User: How can a small helical protein grip a site that mixes greasy side chains, charges and exposed loop backbone? The target is D-galactarate dehydratase from Roseobacteraceae, and the design is a 73-residue minibinder.

Target sequence: MAEVAPDPELTAAPPPPPAAKTQEALDTTSAAQRAAAAAPAAPEETSKLLGTTVASLGSPTEPGFWLKTPLVKTETKGRVTNKANGKSSAVTLIPIDGPATGGSRMSLPAMRLIEASLTDLTEVEVTLEG

Starting binder: QNELERALRKLGFNEYDESVRRLKWVFMLAFLKSREEALKAGIRQARFFARNEPKKARQYRRLIRELERLLAQ

Folding the sequences together gives this model.
């Protein structure tokens, strides 16, 4: 029997219930998903620094680990690193219109994983990870 | 809570605008700690939007003034 489930997809968490009002209720990621997102990139993976951006809370009802950012032109995999503490999360990078200085929107679970305040602005480094 | 909603309506913000919805979430989450924290978080977020959304900058600056007035009460 050769069954090995891949780690959960970065965006595969279920949506929060409609009544969710706390960060705990809004974060529907599993411990396995959080561990996978927090794990450093494999040594064989290439990475490319895209730059820094100021992240603020995106829609907390959109589940999973993502960053909506002007730093990419296509949806791709990457990583955000909180410059204040060095903690990072793998994320789906989703393009948005606007100048590179216009800031980015981060999912609630990704902000929690990198210990960024949900109600504050946080400078992060963004890398492509392929 | 009602203070932000009243301010947004008074100042003519579109409640379906993504930035407005995000501001409301930030405010509500901070309000779980205190009214003071919520007003401060709202001001920080509105300042960022004023800097980065030129077409709405005046509207966000008016919101900032209103939230600062409420914080001083």
């Amino acid at each position: 029997m050769a069954e090995v489930a891949p780690d959960p997809e970065l965006t595969a968490a279920p949506p929060p219930p409609p009544a969710a009002k706390t960060q705990e209720a809004l974060d529907t990621t599993s411990a396995a998903q959080r561990a996978a997102a927090a794990a450093p990139a494999a040594p064989e993976e290439t990475s490319k620094l895209l730059g820094t951006t100021v992240a603020s809370l995106g829609s907390p009802t959109e589940p999973g680990f993502w960053l909506k950012t002007p730093l990419v032109k296509t949806e791709t995999k990457g990583r955000v690193t909180n410059k204040a503490n060095g903690k990072s999360s793998a994320v789906t990078l989703i393009p948005i219109d606007g100048p590179a200085t216009g800031g980015s929107r981060m999912s609630l679970p990704a902000m929690r994983l990198i210990e960024a305040s949900l109600t504050d602005l946080t400078e992060v480094e963004v890398t492509l990870e392929g | 809570q009602n203070e932000l909603e009243r301010a947004l309506r008074k100042l003519g913000f579109n409640e379906y605008d993504e930035s407005v919805r995000r501001l409301k979430w930030v405010f509500m989450l901070a309000f779980l700690k205190s009214r003071e924290e919520a007003l401060k978080a709202g001001i920080r977020q509105a300042r960022f939007f004023a800097r980065n959304e030129p077409k709405k900058a005046r509207q966000y600056r008016r919101l900032i003034r209103e939230l600062e007035r409420l914080l001083a009460q």

Reply: It has to cover nonpolar surface while giving partners to the polar groups it shields from water. All structures and outcomes here come from computation, not measurement.

User: The first step is F48Q. In helix 3, binder Phe48 rests against target Val54, Gly103 and Leu121. Is the mutant predicted to be a better binder?

Reply: No, a poorer one, so the starting design remains our reference, the best so far. Gln48 keeps only Leu121, although binder Asn52 gains a hydrogen bond to the target's Gly102 backbone. In this setting, the lost packing may go uncompensated.

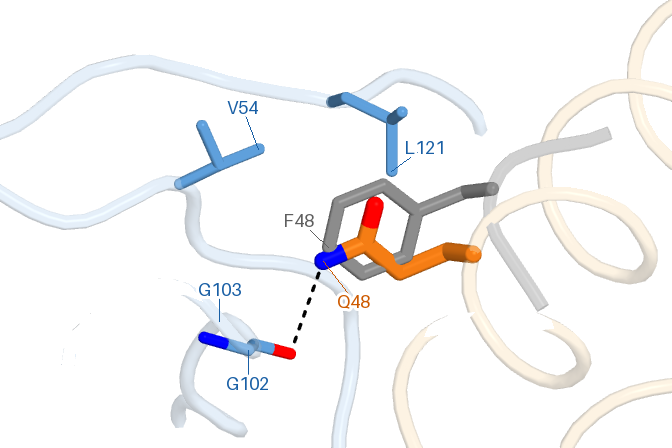
F48Q, with the old side chain gray, the new one orange, and target Val54, Gly102, Gly103 and Leu121 blue. Only one of the repeated predictions is pictured each time, with dashes for its possible hydrogen bonds; the text follows the consensus of the predictions, so the two can differ.

User: Binder Glu18 forms a salt bridge with target Arg105, Arg22 hydrogen-bonds to target Ser56 and the Leu57 backbone, and Arg44 engages target Asp120 and the Thr119 backbone. With E18W, R22K and R44M, would the binder hold more firmly?

Reply: No, far less firmly, by prediction. No reliable bound arrangement emerges. Disrupting several polar contacts together is a plausible cause, but no single mutation can be blamed.

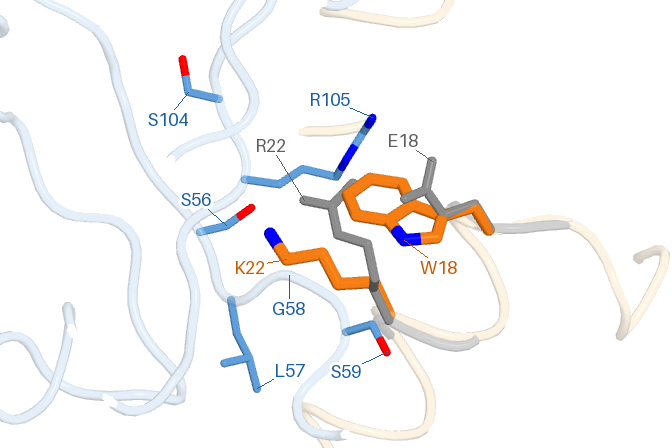
R22K and E18W, laid onto the earlier design's pose, near target Ser56, Leu57 and Arg105.

User: E18L and M28L change helix 2, where Glu18 pairs with target Arg105 and Met28 lies against target Lys21. Does this variant hold on as well?

Reply: No, its predicted hold is weaker. Leu18 finds no lasting partner, Leu28 only grazes Lys21, and binder Arg22 loses its backbone hydrogen bond. The missing salt bridge may contribute.

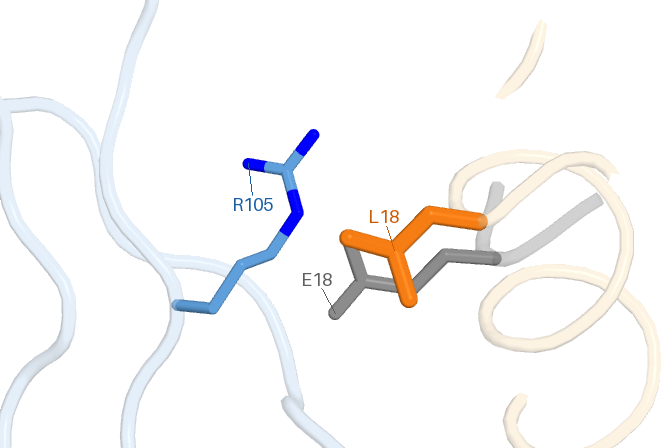
E18L beside target Arg105.

User: Consider R22Q, W25F and A30H. Binder Arg22 bonds to target Ser56 and Leu57, Trp25 covers target Leu26 and Pro60, and Ala30 meets target Thr119. True or false: variant and reference bind about equally?

Reply: False; predicted binding is far worse, with no trustworthy placement. Shorter reach, a smaller ring or crowding by histidine could each be responsible.

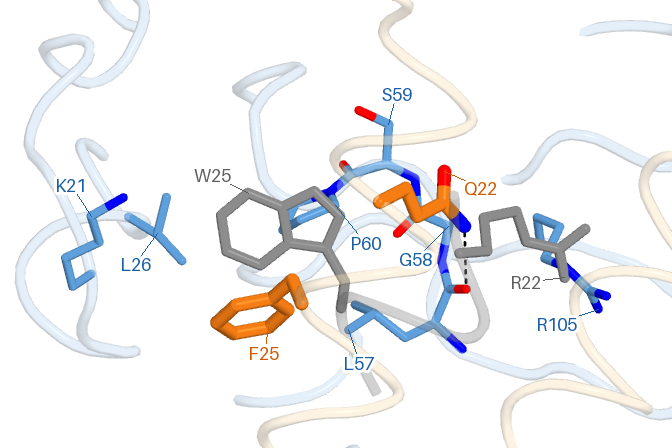
R22Q and W25F near target Leu26, Leu57, Pro60 and Arg105.

User: Binder Leu29 touches target Leu118, and Asn52 touches target Gly102. Do L29F and N52Q make a better binder?

Reply: Yes, the prediction improves, and this becomes the reference. Phe29 reaches from helix 2 to target Leu26, Leu57, Leu108 and Leu118, while Gln52 makes only glancing contacts. Binder Trp25 also picks up target Lys21. The ring probably fills the leucine cluster more completely, though the mutations are not tested separately.

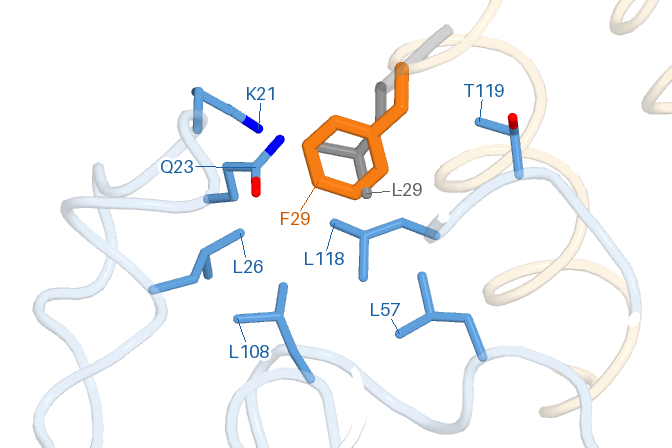
L29F among target Leu26, Leu57, Leu108 and Leu118.

User: Binder Arg22 bonds to target Ser56 and Leu57, Val26 sits against target Leu57 and Thr119, and Gln45 skims the surface around target Thr119. Would R22D, V26S and Q45Y tighten the grip?

Reply: No, the modelled grip is much looser. Yet Asp22 forms a salt bridge with target Arg105, and Ser26 and Tyr45 hydrogen-bond to the target backbone. Perhaps these bonds cannot repay the loss of valine's packing and arginine's own bonds.

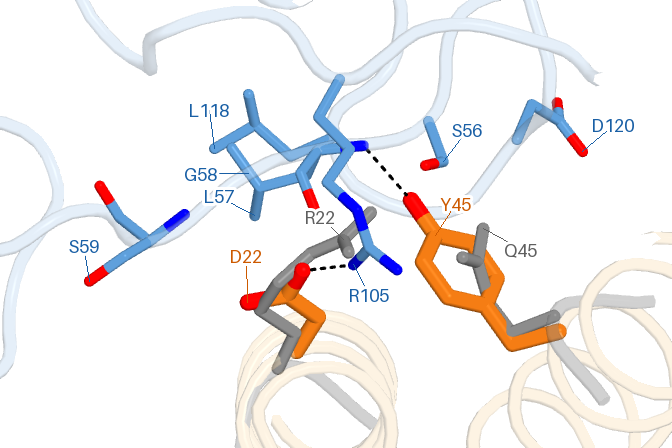
R22D and Q45Y near target Ser56, Leu57, Ser59 and Arg105.

User: R44Y replaces the helix 3 arginine that engages target Asp120 and the Thr119 backbone. Does the binder hold on as well as before?

Reply: No, it is predicted to hold far less well. Tyr44 trades those bonds for packing against target Leu121. A bulky ring may fit poorly here, but the contacts alone do not establish the cause.

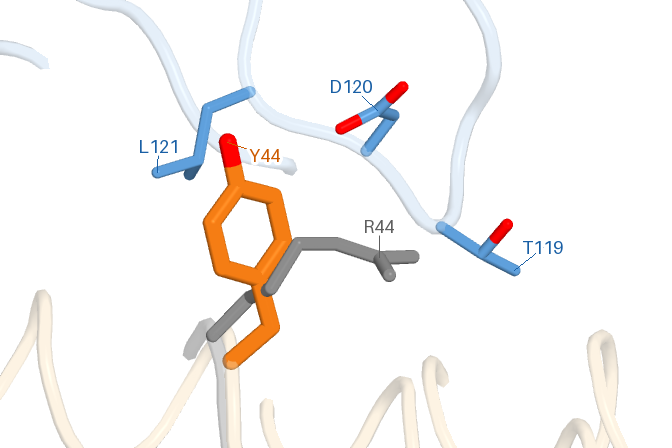
R44Y beside target Thr119, Asp120 and Leu121.

User: This step combines F29L, F31Y and Q52N. Binder Phe29 occupies the target's leucine cluster, Phe31 has no stable contact, and Gln52 brushes target Gly102. Is it true that binding stays about equal?

Reply: No, computed binding is worse. Leu29 reaches only target Leu118, Asn52 settles back against Gly102, and Tyr31 remains unengaged. That again suggests a role for the Phe29 ring, without isolating it.

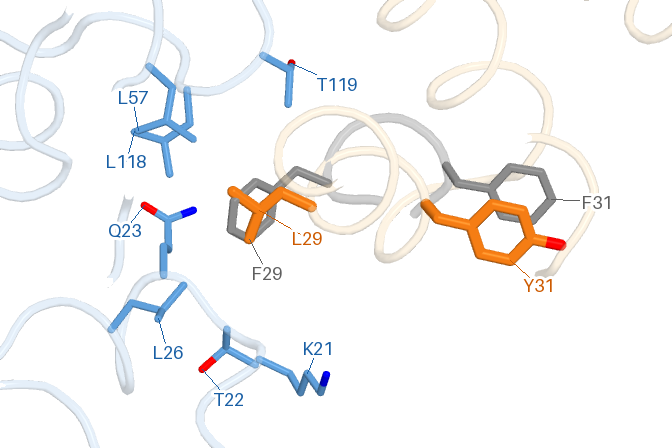
F29L and F31Y with target Leu26, Leu57 and Leu118.

User: Binder Glu18 pairs with target Arg105, Val26 meets target Leu57 and Thr119, and Arg51 has no regular partner. Is the E18R, V26L and R51K version better?

Reply: No, it is predicted to be much poorer, and its position on the target is uncertain. Repulsion from Arg105 and crowding by the larger leucine are both plausible.

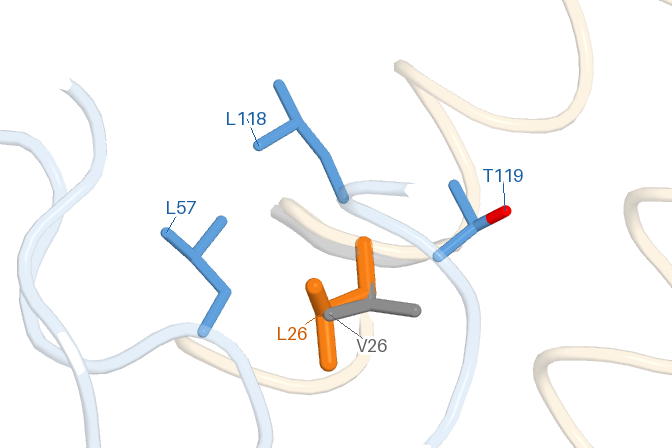
V26L beside target Leu57, Leu118 and Thr119.

User: In helix 3, Gln45 lightly touches target Ser56, Thr119, Asp120 and Leu121. Would Q45N give a firmer hold?

Reply: Yes, firmer in the prediction, making this the new reference. Asn45 hydrogen-bonds to the Thr119 backbone. The shorter side chain apparently positions the same amide group better.

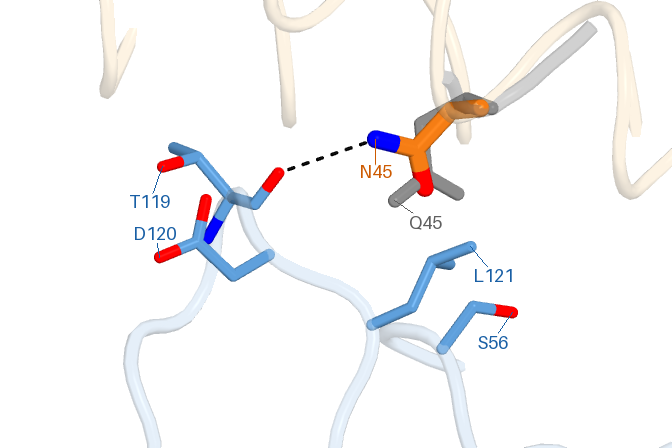
Q45N with target Ser56, Thr119, Asp120 and Leu121.

User: Binder Arg51 now grazes target Thr101. Does R51Q preserve the hold?

Reply: Yes, the expected hold is about the same, so the reference stays. Gln51 has no persistent contact, suggesting that the light touch contributes little.

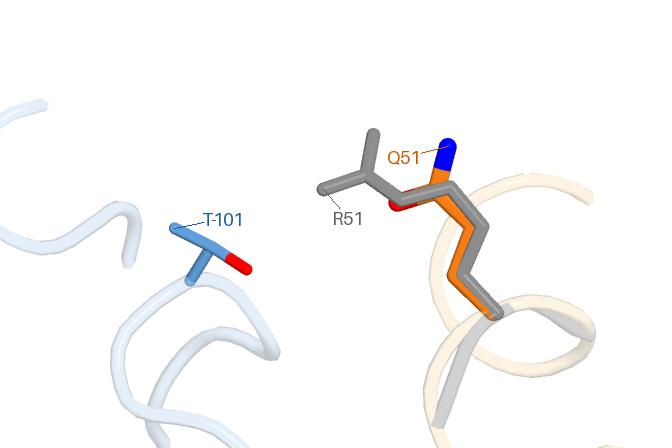
R51Q near target Thr101.

User: Binder Arg44 and Asn45 both bond to the target's Thr119 backbone, and Arg44 also pairs with target Asp120. True or false: R44K with N45Y binds about like the reference?

Reply: True, as modelled, and neither is carried forward. Lys44 keeps the salt bridge, while Tyr45 adds packing and bonds to the backbone of target Leu57 and Asp120. These gains may offset the lost Thr119 bonds.

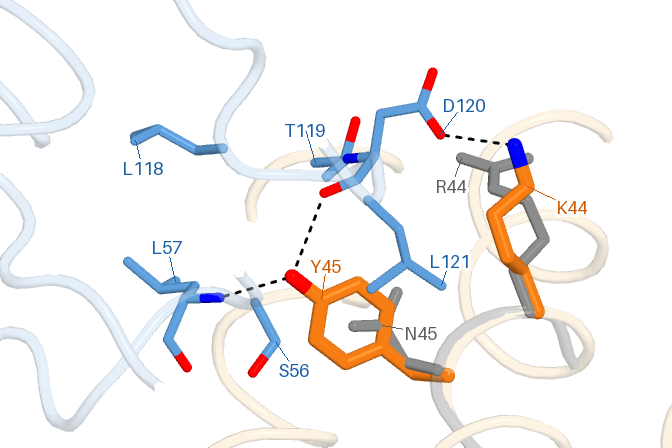
N45Y and R44K near target Leu57, Thr119, Asp120 and Leu121.

User: Binder Tyr or Phe differ by a hydroxyl, and F27Y adds one where there is no steady contact. With it come F48Q, at the ring covering target Val54, Ser56, Gly103 and Leu121, and R51K, at the arginine grazing target Thr101. Is this a better binder?

Reply: Yes, it is predicted to be better and becomes the reference. Gln48 keeps Leu121 and hydrogen-bonds to the backbone of target Gly102, against which binder Gln52 now rests. Lys51 brushes the same region, and Tyr27 stays unengaged. Since F48Q alone hurts the starting design, its effect probably depends on its neighbours.

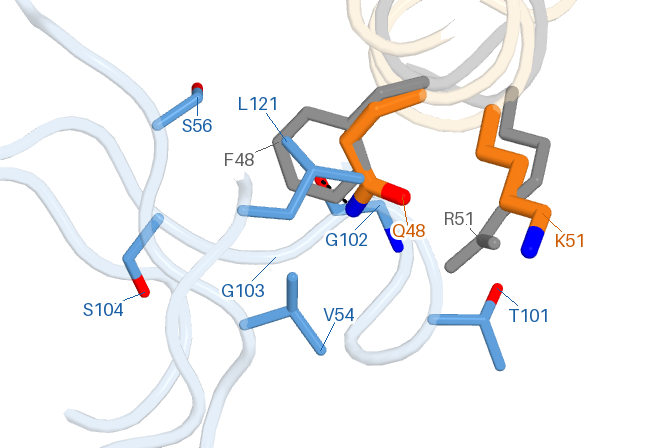
F48Q and R51K near target Val54, Thr101, Gly102 and Leu121.

User: In helix 2, Val26 nestles against target Leu57 and Thr119. Would V26A hold more firmly?

Reply: No, the computed hold is far weaker. Alanine scarcely reaches those residues, and binder Phe29 loses target Leu26. Valine likely both fills space and helps seat the nearby ring.

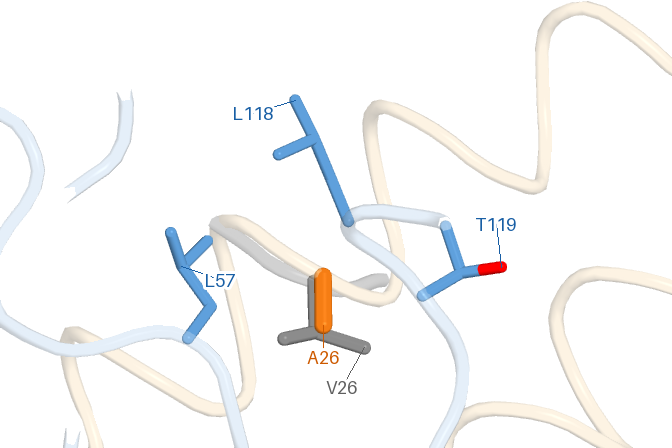
V26A beside target Leu57, Leu118 and Thr119.

User: In helix 3, Ala41 just reaches target Thr119, and Phe49 skims target Ser56. With A41R and F49Y, does the binder hold on as well?

Reply: Yes, about as well by prediction, leaving the reference unchanged. Arg41 gains a salt bridge to target Asp120, but binder Arg44 loses its backbone bond, possibly cancelling the benefit. Tyr49 remains peripheral.

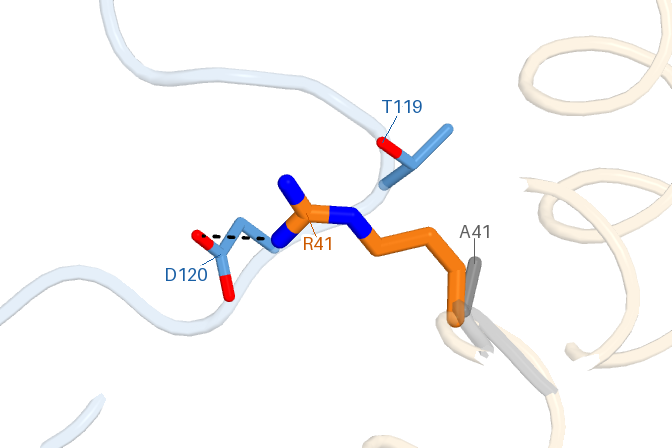
A41R beside target Thr119 and Asp120.

User: R44D reverses the charge of the binder residue bonded to target Asp120 and the Thr119 backbone. True or false: binding is about equal?

Reply: True in the prediction, and the reference stays. Asp44 merely brushes target Leu121, but binder Gln48 gains target Val54 and Gln52 bonds to target Arg105, which may compensate. The salt bridge seems dispensable here, so its loss alone is unlikely to explain R44Y.

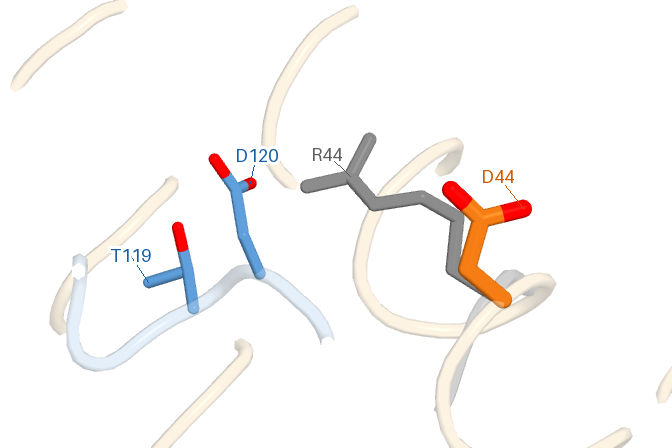
R44D beside target Thr119 and Asp120.

User: Binder Phe29 contacts the target's Gln23 and leucine cluster, while Asn45 bonds to its Thr119 backbone. Do F29M and N45Y improve the binder?

Reply: No, predicted binding is far poorer. Met29 loses the cluster and binder Glu18 its salt bridge, although Tyr45 makes extensive contacts. Because N45Y is tolerated alongside R44K, losing the Phe29 ring is the likelier cause.

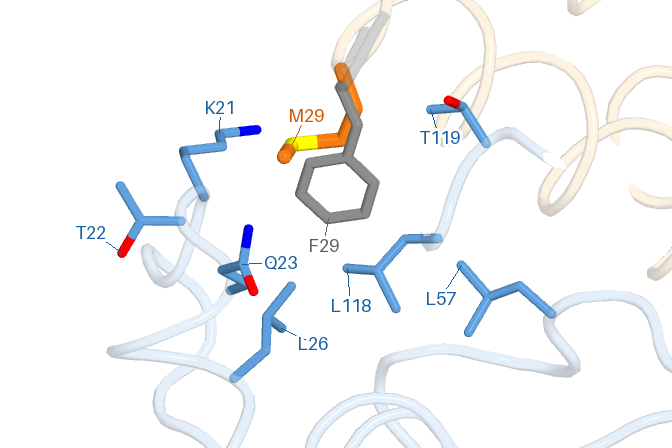
F29M near target Gln23, Leu26, Leu57 and Leu118.

User: In helix 2, Met28 now only grazes target Lys21. Would M28D strengthen the hold?

Reply: No, the modelled hold is about as firm, and the reference stands. Asp28 forms no lasting contact despite the lysine's opposite charge, suggesting that this position matters little.

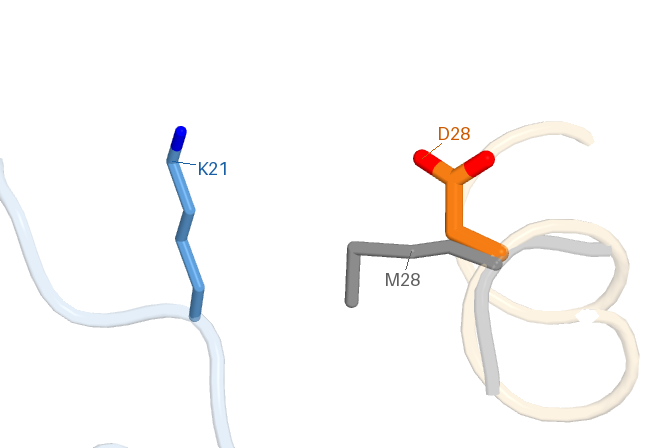
M28D near target Lys21.

User: Which design comes out best overall?

Reply: The one carrying F27Y, L29F, Q45N, F48Q, R51K and N52Q. It is predicted to bind far better than the start, with a confidently modelled interface.

Final binder: QNELERALRKLGFNEYDESVRRLKWVYMFAFLKSREEALKAGIRNARQFAKQEPKKARQYRRLIRELERLLAQ

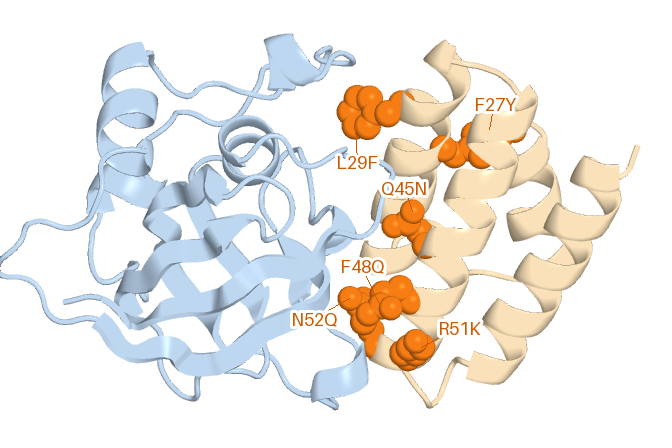
The final complex, with the target pale blue, the binder pale orange, and side chains that differ from the start as orange spheres.

User: What does this target want from a binder?

Reply: The predictions favor a fitted nonpolar face on helix 2: Phe29 in the target's leucine cluster, Val26 against target Leu57 and Thr119, broad Trp25 over target Leu26 and Pro60, and small Ala30. Beside it, binder Glu18 pairs with target Arg105, and Arg22 bonds to target Ser56 and the Leu57 backbone. Of these binder positions, only Val26 is tested alone.

On helix 3, they favor amides that reach the target backbone: Asn45 at Thr119 and, in the final combination, Gln48 and Gln52 at Gly102. Binder positions 28 and 51 are more forgiving, and 44 tolerates either charge.

They disfavor shrinking Val26, placing tyrosine at 44, and combinations that replace Phe29, Glu18 or Arg22. Extra polar contacts do not rescue predicted binding in the variants that give up the central nonpolar fit.